Target, a putative RNA-binding protein of the YhbY family from Bacillota: MLTNKQKKYLRSEAHSLNPIFQIGKDGTSTKQINSINDALKVKELIKVKLLGTCPQSINEVSIDICSKTRAEVVHIIGHTIILYKQSEKRIYKLP

Starting binder, a nanobody: DVQLQASGGGSVQAGGSLRLSCVASQNISIRNVRGWYRQVPGSQRERVALIFDDLLYYAGSVEGRFTISRDNAKNSIYLQMNNLKPEDSAVYYCRAEVGRVYWGQGTQVTVSS

Predicted structure:
């Protein structure tokens, strides 16, 4: 579980990132969650954006993703979720 | 061995309240207990209230009336159900996901008009 210091660090690192996943009218599907998990293994830190067509709330989407991928929510701002999952590459050095 | 015990169901009149409890066996973290689902015969189980860390979700039909909570010391989650309606009648289940999906035994909630 990330500390507040670790979340602050990861928010700073995420500032320049663009969302690489959009959650649309179909919500969080198994296929999309698997793709998110694959991206987390490579990048560790990603942004996921909810489109206006998404039938789920941002909290529901966050719960679905995190419970299946074991990623952690760094921050939620607007319609964007910032997710982190440590990989064997240790791309980010958490304080 | 994962075990979930749900309790607290019963019969109440519309407008009444019930509190459901789900106790998870100590060999799993309560963080793995997703929340509460319900099912009427002939239908699929539907999400009622979910909890993960500080994130909460409520189905639109229960928002404002139901409250999910967690007690880490008792390895338990709860569902406080207020202002119950006949359409809330269902078997209520708690669910955990620890490598695979585990369901508790259901507890029947019956709300009469």
């Amino acid at each position: 579980m990330l500390t507040n210091k670790q979340k602050k660090y990861l928010r700073s690192e995420a500032h320049s990132l663009n969302p690489i996943f959009q959650i649309g009218k179909d919500g969080t599907s198994t296929k999309q969650i698997n793709s998110i998990n694959d991206a987390l293994k490579v990048k560790e830190l990603i942004k996921v954006k909810l489109l206006g067509t998404c039938p789920q709330s941002i909290n529901e989407v966050s719960i679905d993703i995190c419970s299946k991928t074991r990623a952690e929510v760094v921050h939620i701002i607007g319609h964007t979720i910032i997710l982190y999952k440590q990989s064997e590459k240790r791309i980010y050095k958490l304080p | 061995d994962v075990q979930l015990q749900a309790s607290g169901g019963g019969s109440v009149q519309a407008g009444g309240s019930l509190r459901l409890s789900c106790v998870a066996s100590q060999n799993i973290s309560i963080r793995n207990v997703r929340g509460w689902y319900r099912q009427v015969p002939g239908s699929q189980r539907e999400r009622v209230a979910l909890i993960f860390d500080d994130l909460l979700y409520y189905a639109g039909s229960v928002e404002g009336r139901f409250t999910i909570s967690r007690d880490n010391a008792k390895n338990s989650i709860y569902l406080q159900m207020n202002n119950l309606k006949p359409e809330d009648s269902a078997v209520y289940y708690c669910r955990a996901e620890v490598g695979r999906v585990y369901w508790g035994q259901g507890t029947q909630v019956t709300v009469s008009s």

The site is built around a target helix carrying Asn59, Glu60, Ser62, Ile63, Asp64, Cys66, Ser67 and Lys68. Beyond it lie loop residues Arg70 and Ala71 and a strand bearing Glu72, Val73 and Ile76, with Met1 nearby. The nanobody starts out facing the helix mainly with CDR2, while framework Arg47 forms salt bridges to target Glu60 and Asp64, and CDR1 reaches from the helix to Glu72. Residues are numbered sequentially along each chain, not by an antibody scheme.

All structures and effects on binding described here are computed predictions, not measurements.

## Candidate 1

Arg34Ser, Phe52Ile, Leu55Gln and Leu56Met are made together. Binder Arg34 bridges to target Asp64 and hydrogen-bonds to Ser67, Phe52 rests on Ile63 and Cys66, Leu55 on Ser62 and Ile63, and Leu56 makes a backbone hydrogen bond to Asn59. Predicted affinity drops sharply. No reliable pose emerges, so the loss cannot be assigned to one mutation.

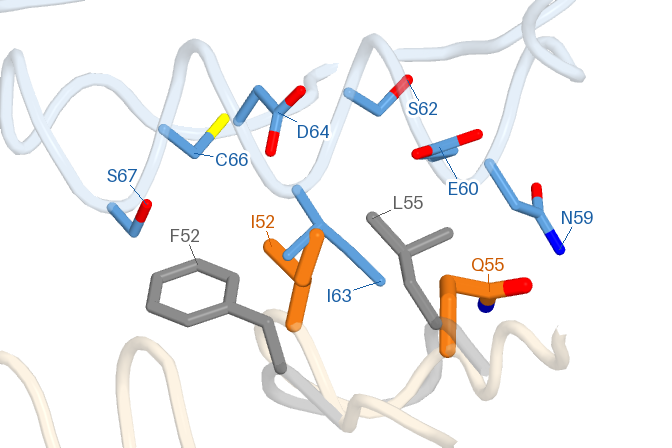
Phe52Ile and Leu55Gln are overlaid on the earlier pose near target Ser62, Ile63 and Cys66, with old side chains gray, new ones orange and target residues blue. The close-ups each come from a single predicted structure, whose polar contacts are dashed; the text counts only contacts that most of the models share.

## Candidate 2

Phe52Ile alone changes the CDR2 ring that lies against target Ile63 and Cys66. Modelled engagement likely fades a great deal, again without a dependable pose. This mutation is enough to account for the previous result. Isoleucine is hydrophobic too, but its branch next to the backbone may fit this spot poorly.

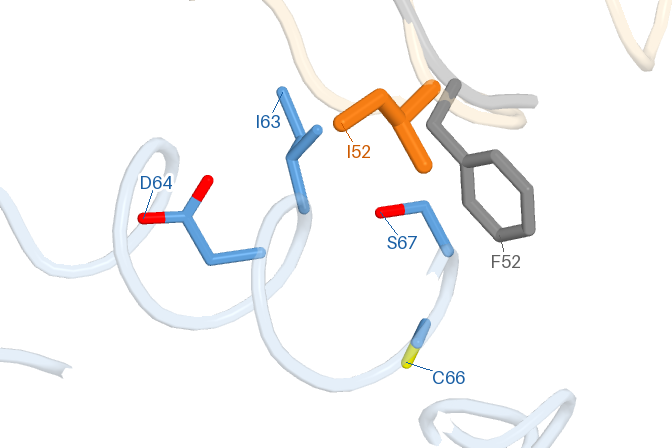
Phe52Ile is overlaid on the earlier pose beside target Ile63 and Cys66.

## Candidate 3

Leu55Arg puts a long, charged side chain where leucine touches target Ser62 and Ile63. The prediction is for a probably worse binder. Arg55 lies against Ile63 and Val73, while binder Arg31 loses its salt bridge to Glu72 and Asp53 leaves Met1. The charge gains no partner on this nonpolar surface and may displace its neighbours.

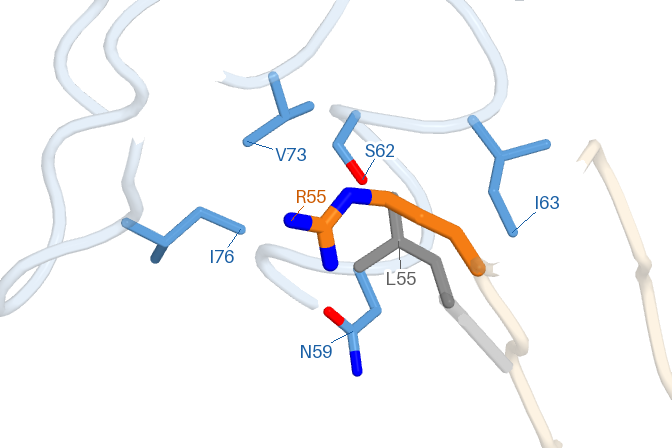
Leu55Arg is shown near target Ser62, Ile63 and Val73.

## Candidate 4

Phe52Val shrinks the side chain on target Ile63 and Cys66, and Leu56Ile alters the residue whose backbone bonds to Asn59. Computed affinity decreases steeply, and the binder cannot be placed with confidence. Valine shares isoleucine's early branch, making position 52 the likelier cause, though the mutations are not separated.

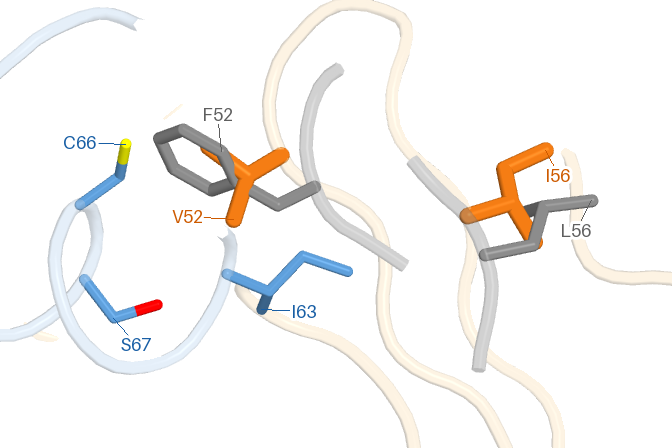
Phe52Val and Leu56Ile are shown with target Ile63, Cys66 and Ser67.

## Candidate 5

Tyr57Trp enlarges the CDR2 ring resting on target Glu60. Engagement likely intensifies in the model, and this becomes the current lead. Trp57 keeps the packing and adds a hydrogen bond to Glu60. An indole can cover glutamate's carbon chain while donating to its carboxylate, which plausibly explains the gain.

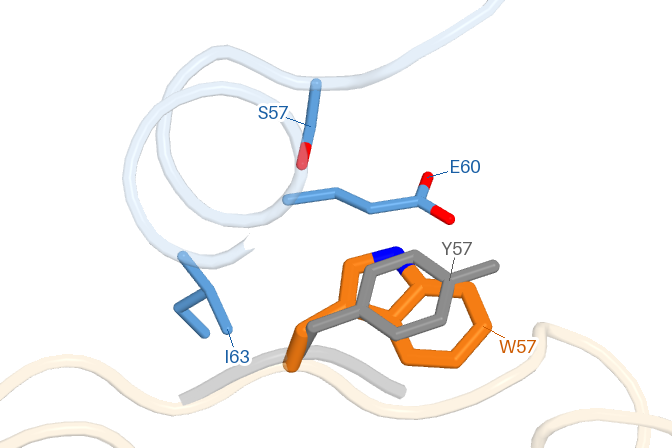
Tyr57Trp is shown beside target Ser57, Glu60 and Ile63.

## Candidate 6

Leu50Phe, Ile51Leu, Asp53Pro and Leu55Ser rework CDR2. In the current lead, Leu50 and Leu55 press on target Ile63, Ile51 grazes it, and Asp53 touches Met1 close to the similarly charged Glu72. This is predicted to be a far worse binder, with no trustworthy pose. Disrupted cover over Ile63 or a backbone constrained by proline could be responsible.

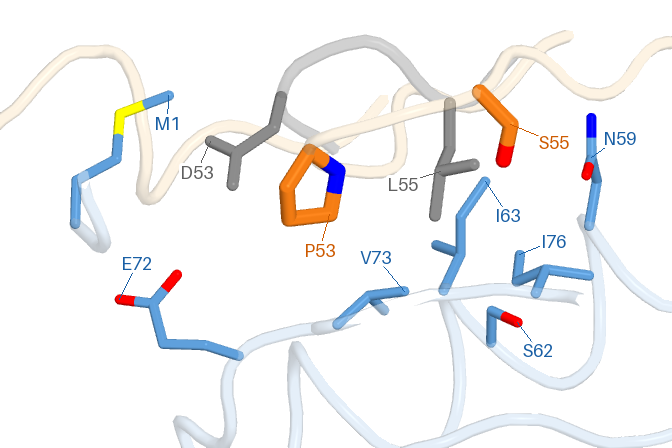
Leu55Ser and Asp53Pro are overlaid on the earlier pose near target Met1, Ile63 and Glu72.

## Candidate 7

Arg31Trp and Asn32Asp replace CDR1's salt bridge to target Glu72 and its hydrogen bond to Arg70. Expected affinity falls a long way. Trp31 lies against Arg70 and Glu72, Asp32 finds no lasting partner, and binder Val33 now meets Ile63 and Ser67. The added packing apparently does not make up for the lost polar contacts.

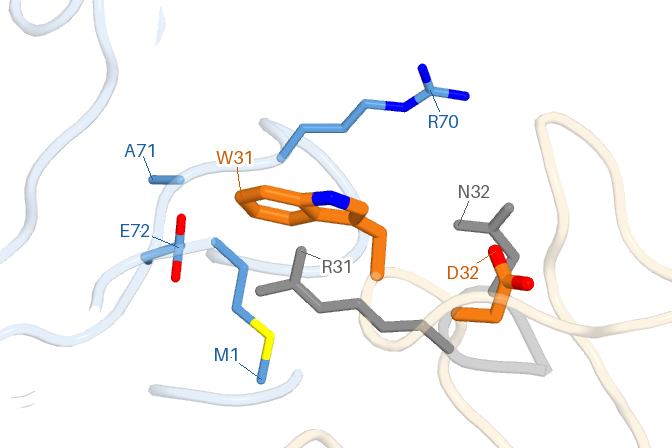
Arg31Trp and Asn32Asp are shown with target Arg70, Ala71 and Glu72.

## Candidate 8

Arg31Tyr, Asn32Arg, Arg34Gln and Leu50Ile change the residues contacting target Glu72, Arg70, Asp64 and Ile63, respectively. Predicted engagement weakens greatly. Arg32 takes over the Glu72 salt bridge and bonds to the backbone of Ala71, but Tyr31 and Gln34 hold no stable contact. Ile50 stays on Ile63, and binder Leu55 picks up Asn59 and Ile76. Supplying the charge from a neighbouring position is evidently not enough in this combination.

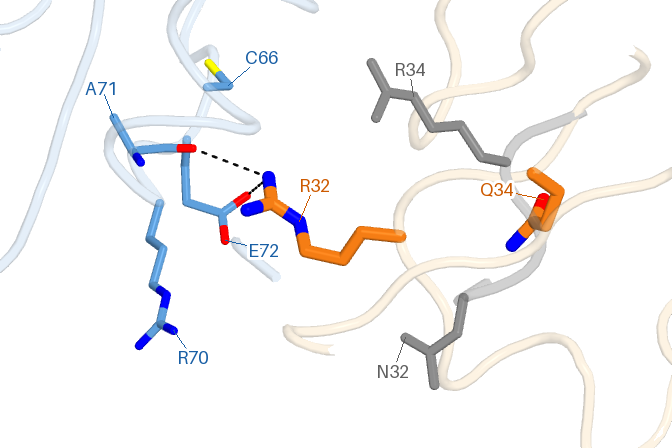
Asn32Arg and Arg34Gln are shown near target Arg70, Ala71 and Glu72, with the old binder overlaid on the new pose.

## Candidate 9

Arg34Asn removes the residue bridging to target Asp64, and Phe52Leu replaces the ring on Ile63 and Cys66. The model points to a better binder, and both mutations enter the current lead. Leu52 preserves that packing, whereas Asn34 only brushes Ser67. Binder Glu97 in CDR3 gains contact with Lys68, Asp53 no longer sits by Glu72, and Arg31 loses its salt bridge.

Leucine, like phenylalanine, branches farther from the backbone than isoleucine or valine, which may be why it fits. Neither mutation can claim the gain alone.

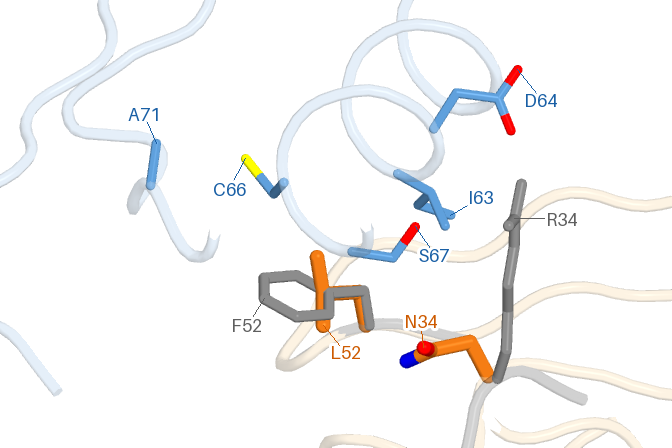
Phe52Leu and Arg34Asn are shown with target Ile63, Asp64, Cys66 and Ser67.

## Candidate 10

Asn32His, Leu50Phe, Leu52Tyr and Arg95Gly are combined. Asn32 skims target Arg70, both leucines lie on Ile63, Leu52 also meets Cys66, and Arg95 sits near the positive Lys68. Predicted affinity decreases greatly. The new rings at 50 and 52 keep the packing, and Tyr52 bonds to Ala71's backbone. His32 still skims Arg70, Gly95 makes no lasting contact, and binder Glu97 trades a salt bridge with Lys68 for contact with Ser67. Crowding around Ile63 or a loosened CDR3 may outweigh the new bond.

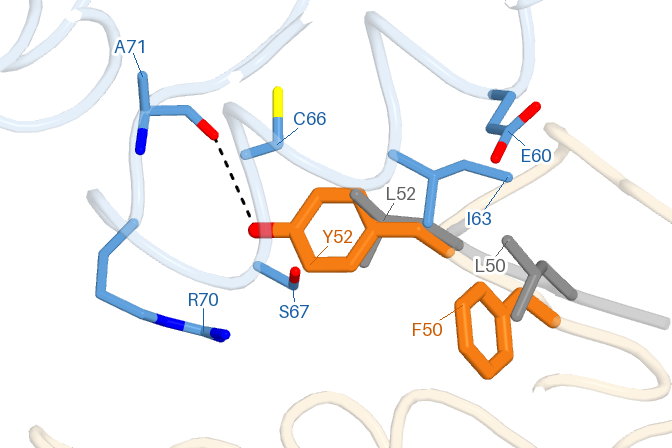
Leu52Tyr and Leu50Phe are shown around target Ile63, Cys66 and Ala71.

## Candidate 11

Leu50Pro and Leu56Val alter a side chain on target Ile63 and the residue bonded to Asn59. Engagement likely fades substantially in the model. Val56 retains the backbone bond, but Pro50 hardly reaches Ile63, and binder Glu97 switches from Lys68 to Arg70. Proline is the stronger suspect, since it gives up packing and can distort the backbone.

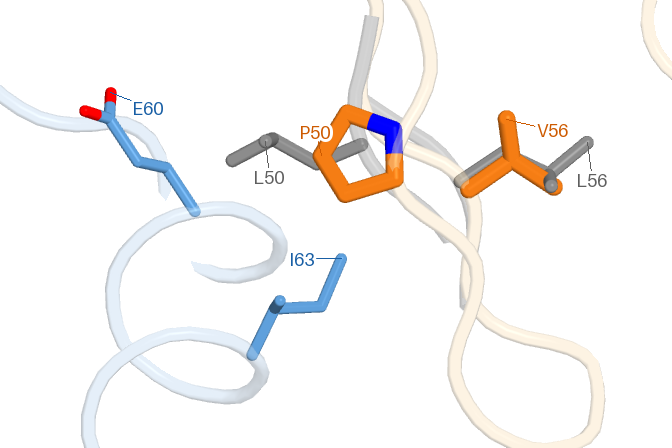
Leu56Val and Leu50Pro are shown with target Glu60 and Ile63.

## Candidate 12

Val33Ala trims a residue with no consistent target contact, and Asp53Ser shortens the one against target Met1. The computed verdict is a probably worse binder. Ala33 just reaches Ser67, and Ser53 only grazes Met1. The reduced packing there may contribute, but the contact changes are too small to explain the result firmly.

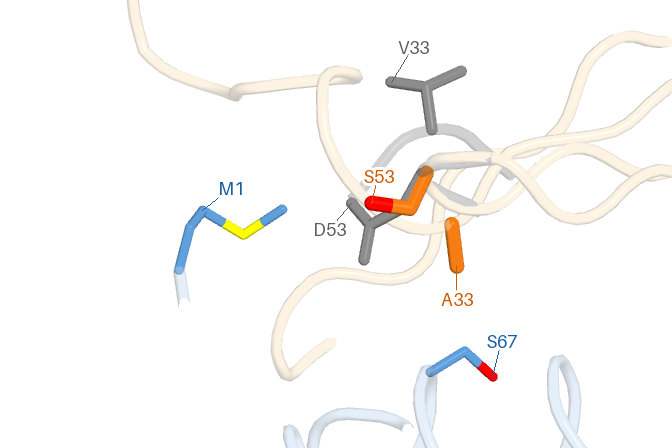
Asp53Ser and Val33Ala are shown with target Met1 and Ser67.

## Candidate 13

Asn32Asp and Val33Ala return, joined by Asn34Arg and Glu97Met. In the current lead, Asn32 and Asn34 lightly touch target Arg70 and Ser67, Val33 has no regular partner, and Glu97 bridges to Lys68. Predicted affinity increases, and all four mutations carry forward.

Asp32 now forms a salt bridge with Arg70, binder Leu52 extends onto Ser67, and Arg95 no longer sits near Lys68. Ala33 and Met97 only brush the helix, and the restored Arg34 has no stable contact. The new charge pair is a plausible contributor, although it is not isolated. It did not form beside Trp31 in candidate 7, so it seems to depend on its surroundings.

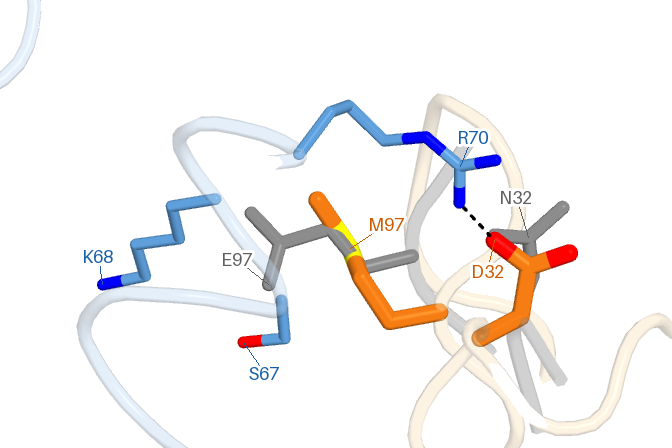
Glu97Met and Asn32Asp are shown with target Ser67, Lys68 and Arg70.

## Candidate 14

Leu55Val shortens the side chain lying across target Ser62 and Ile63. Modelled engagement likely weakens. Val55 keeps Ile63 but touches Asn59 in place of Ser62. Since arginine also lost Ser62 and fared worse, leucine's shape may be what spans this part of the helix well.

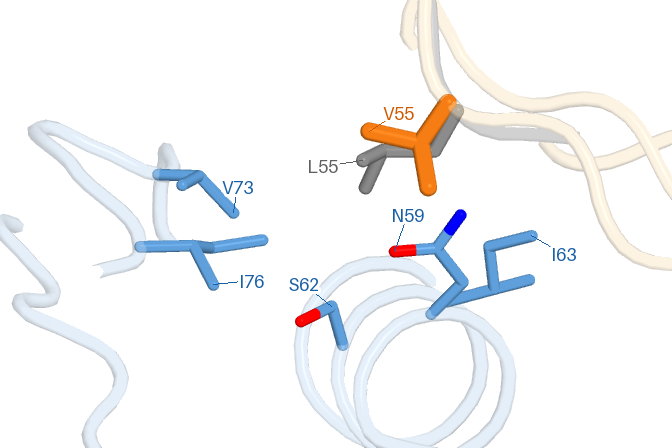
Leu55Val is shown near target Asn59, Ser62 and Ile63.

## Candidate 15

Leu52Ala, Leu55Ala, Leu56Glu and Trp57Arg change the CDR2 residues covering target Ser62, Ile63, Cys66 and Ser67 and bonding to Asn59 and Glu60. A much worse binder is predicted, and no credible pose is found. Stripping away so much hydrophobic surface is a likely cause, though the individual effects remain unknown.

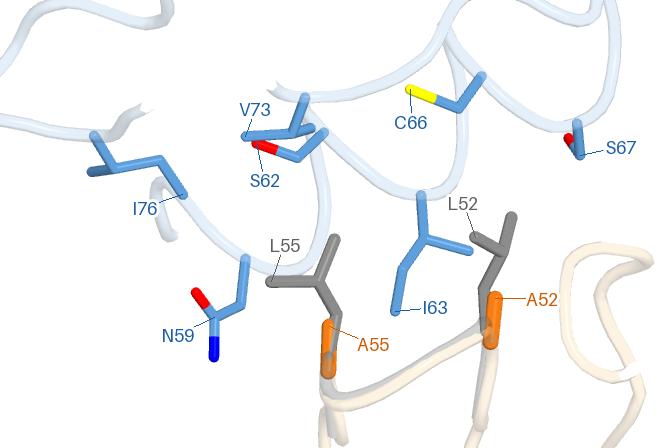
Leu52Ala and Leu55Ala are overlaid on the earlier pose near target Ser62, Ile63, Cys66 and Ser67.

## Candidate 16

Ile30Thr, Leu52Lys, Trp57Tyr and Met97Glu are made together. Ile30 has no steady partner, Leu52 covers target Ile63, Cys66 and Ser67, Trp57 bonds to Glu60, and Met97 skims Ser67 and Lys68. Expected affinity decreases. Lys52 keeps Ile63 and Cys66 but loses Ser67, and Tyr57 packs without the hydrogen bond. Thr30 and Glu97 add nothing, while binder Asp32 loses its bridge to Arg70 and Arg31 its packing on Glu72. Reversing the tryptophan gain and putting a charge on a nonpolar patch probably both contribute.

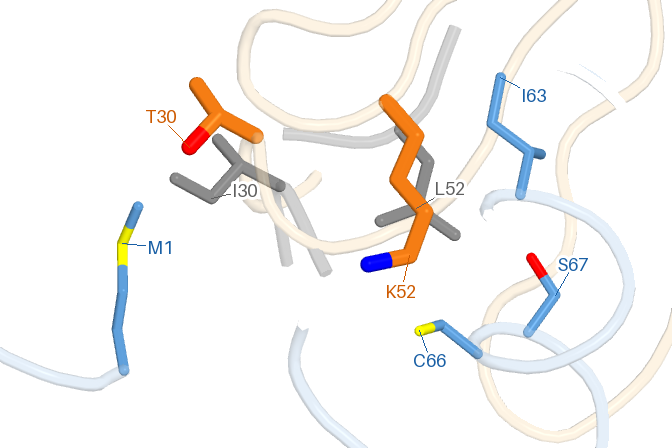
Leu52Lys and Ile30Thr are shown with target Met1, Ile63, Cys66 and Ser67.

## The resulting design

Candidate 13 is the best overall: DVQLQASGGGSVQAGGSLRLSCVASQNISIRDARGWYRQVPGSQRERVALILDDLLWYAGSVEGRFTISRDNAKNSIYLQMNNLKPEDSAVYYCRAMVGRVYWGQGTQVTVSS

It differs from the start by Asn32Asp, Val33Ala, Phe52Leu, Tyr57Trp and Glu97Met, with position 34 back at arginine. It is predicted to bind far better, and its interface is modelled with confidence.

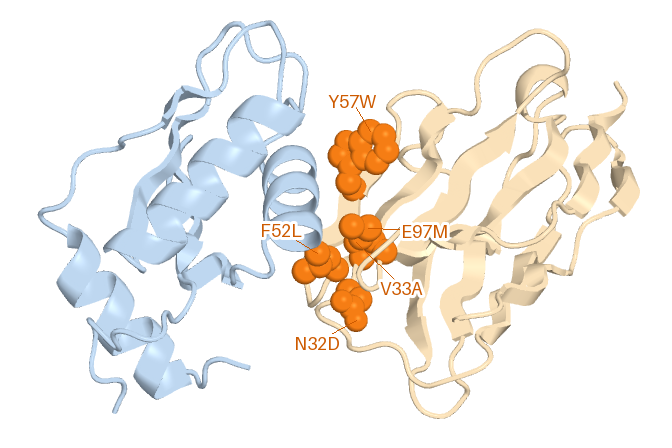
The whole final complex is shown with the target pale blue, the binder pale orange and side chains that differ from the start as orange spheres.

## What this target wants

The predictions favor a hydrophobic core around target Ile63, formed by binder leucines 50, 52 and 55 and extending to Ser62, Cys66 and Ser67. Position 52 also accommodates phenylalanine. At one end, they favor tryptophan at 57, which both covers and hydrogen-bonds to Glu60, a gain shown by a single mutation. Binder Arg47 pairs with Glu60 and Asp64 but is never varied, and position 56 meets Asn59 through its backbone.

At the other end, the favored arrangement is a pair of complementary charges, binder Arg31 against target Glu72 and binder Asp32 against target Arg70, though neither is tested alone. Salt bridges from positions 34 and 97 appear dispensable.

The predictions most clearly disfavor isoleucine at 52 and arginine or valine at 55. Combined mutations also argue, less directly, against small or charged residues at 52, phenylalanine or proline at 50, and an aromatic residue in place of Arg31.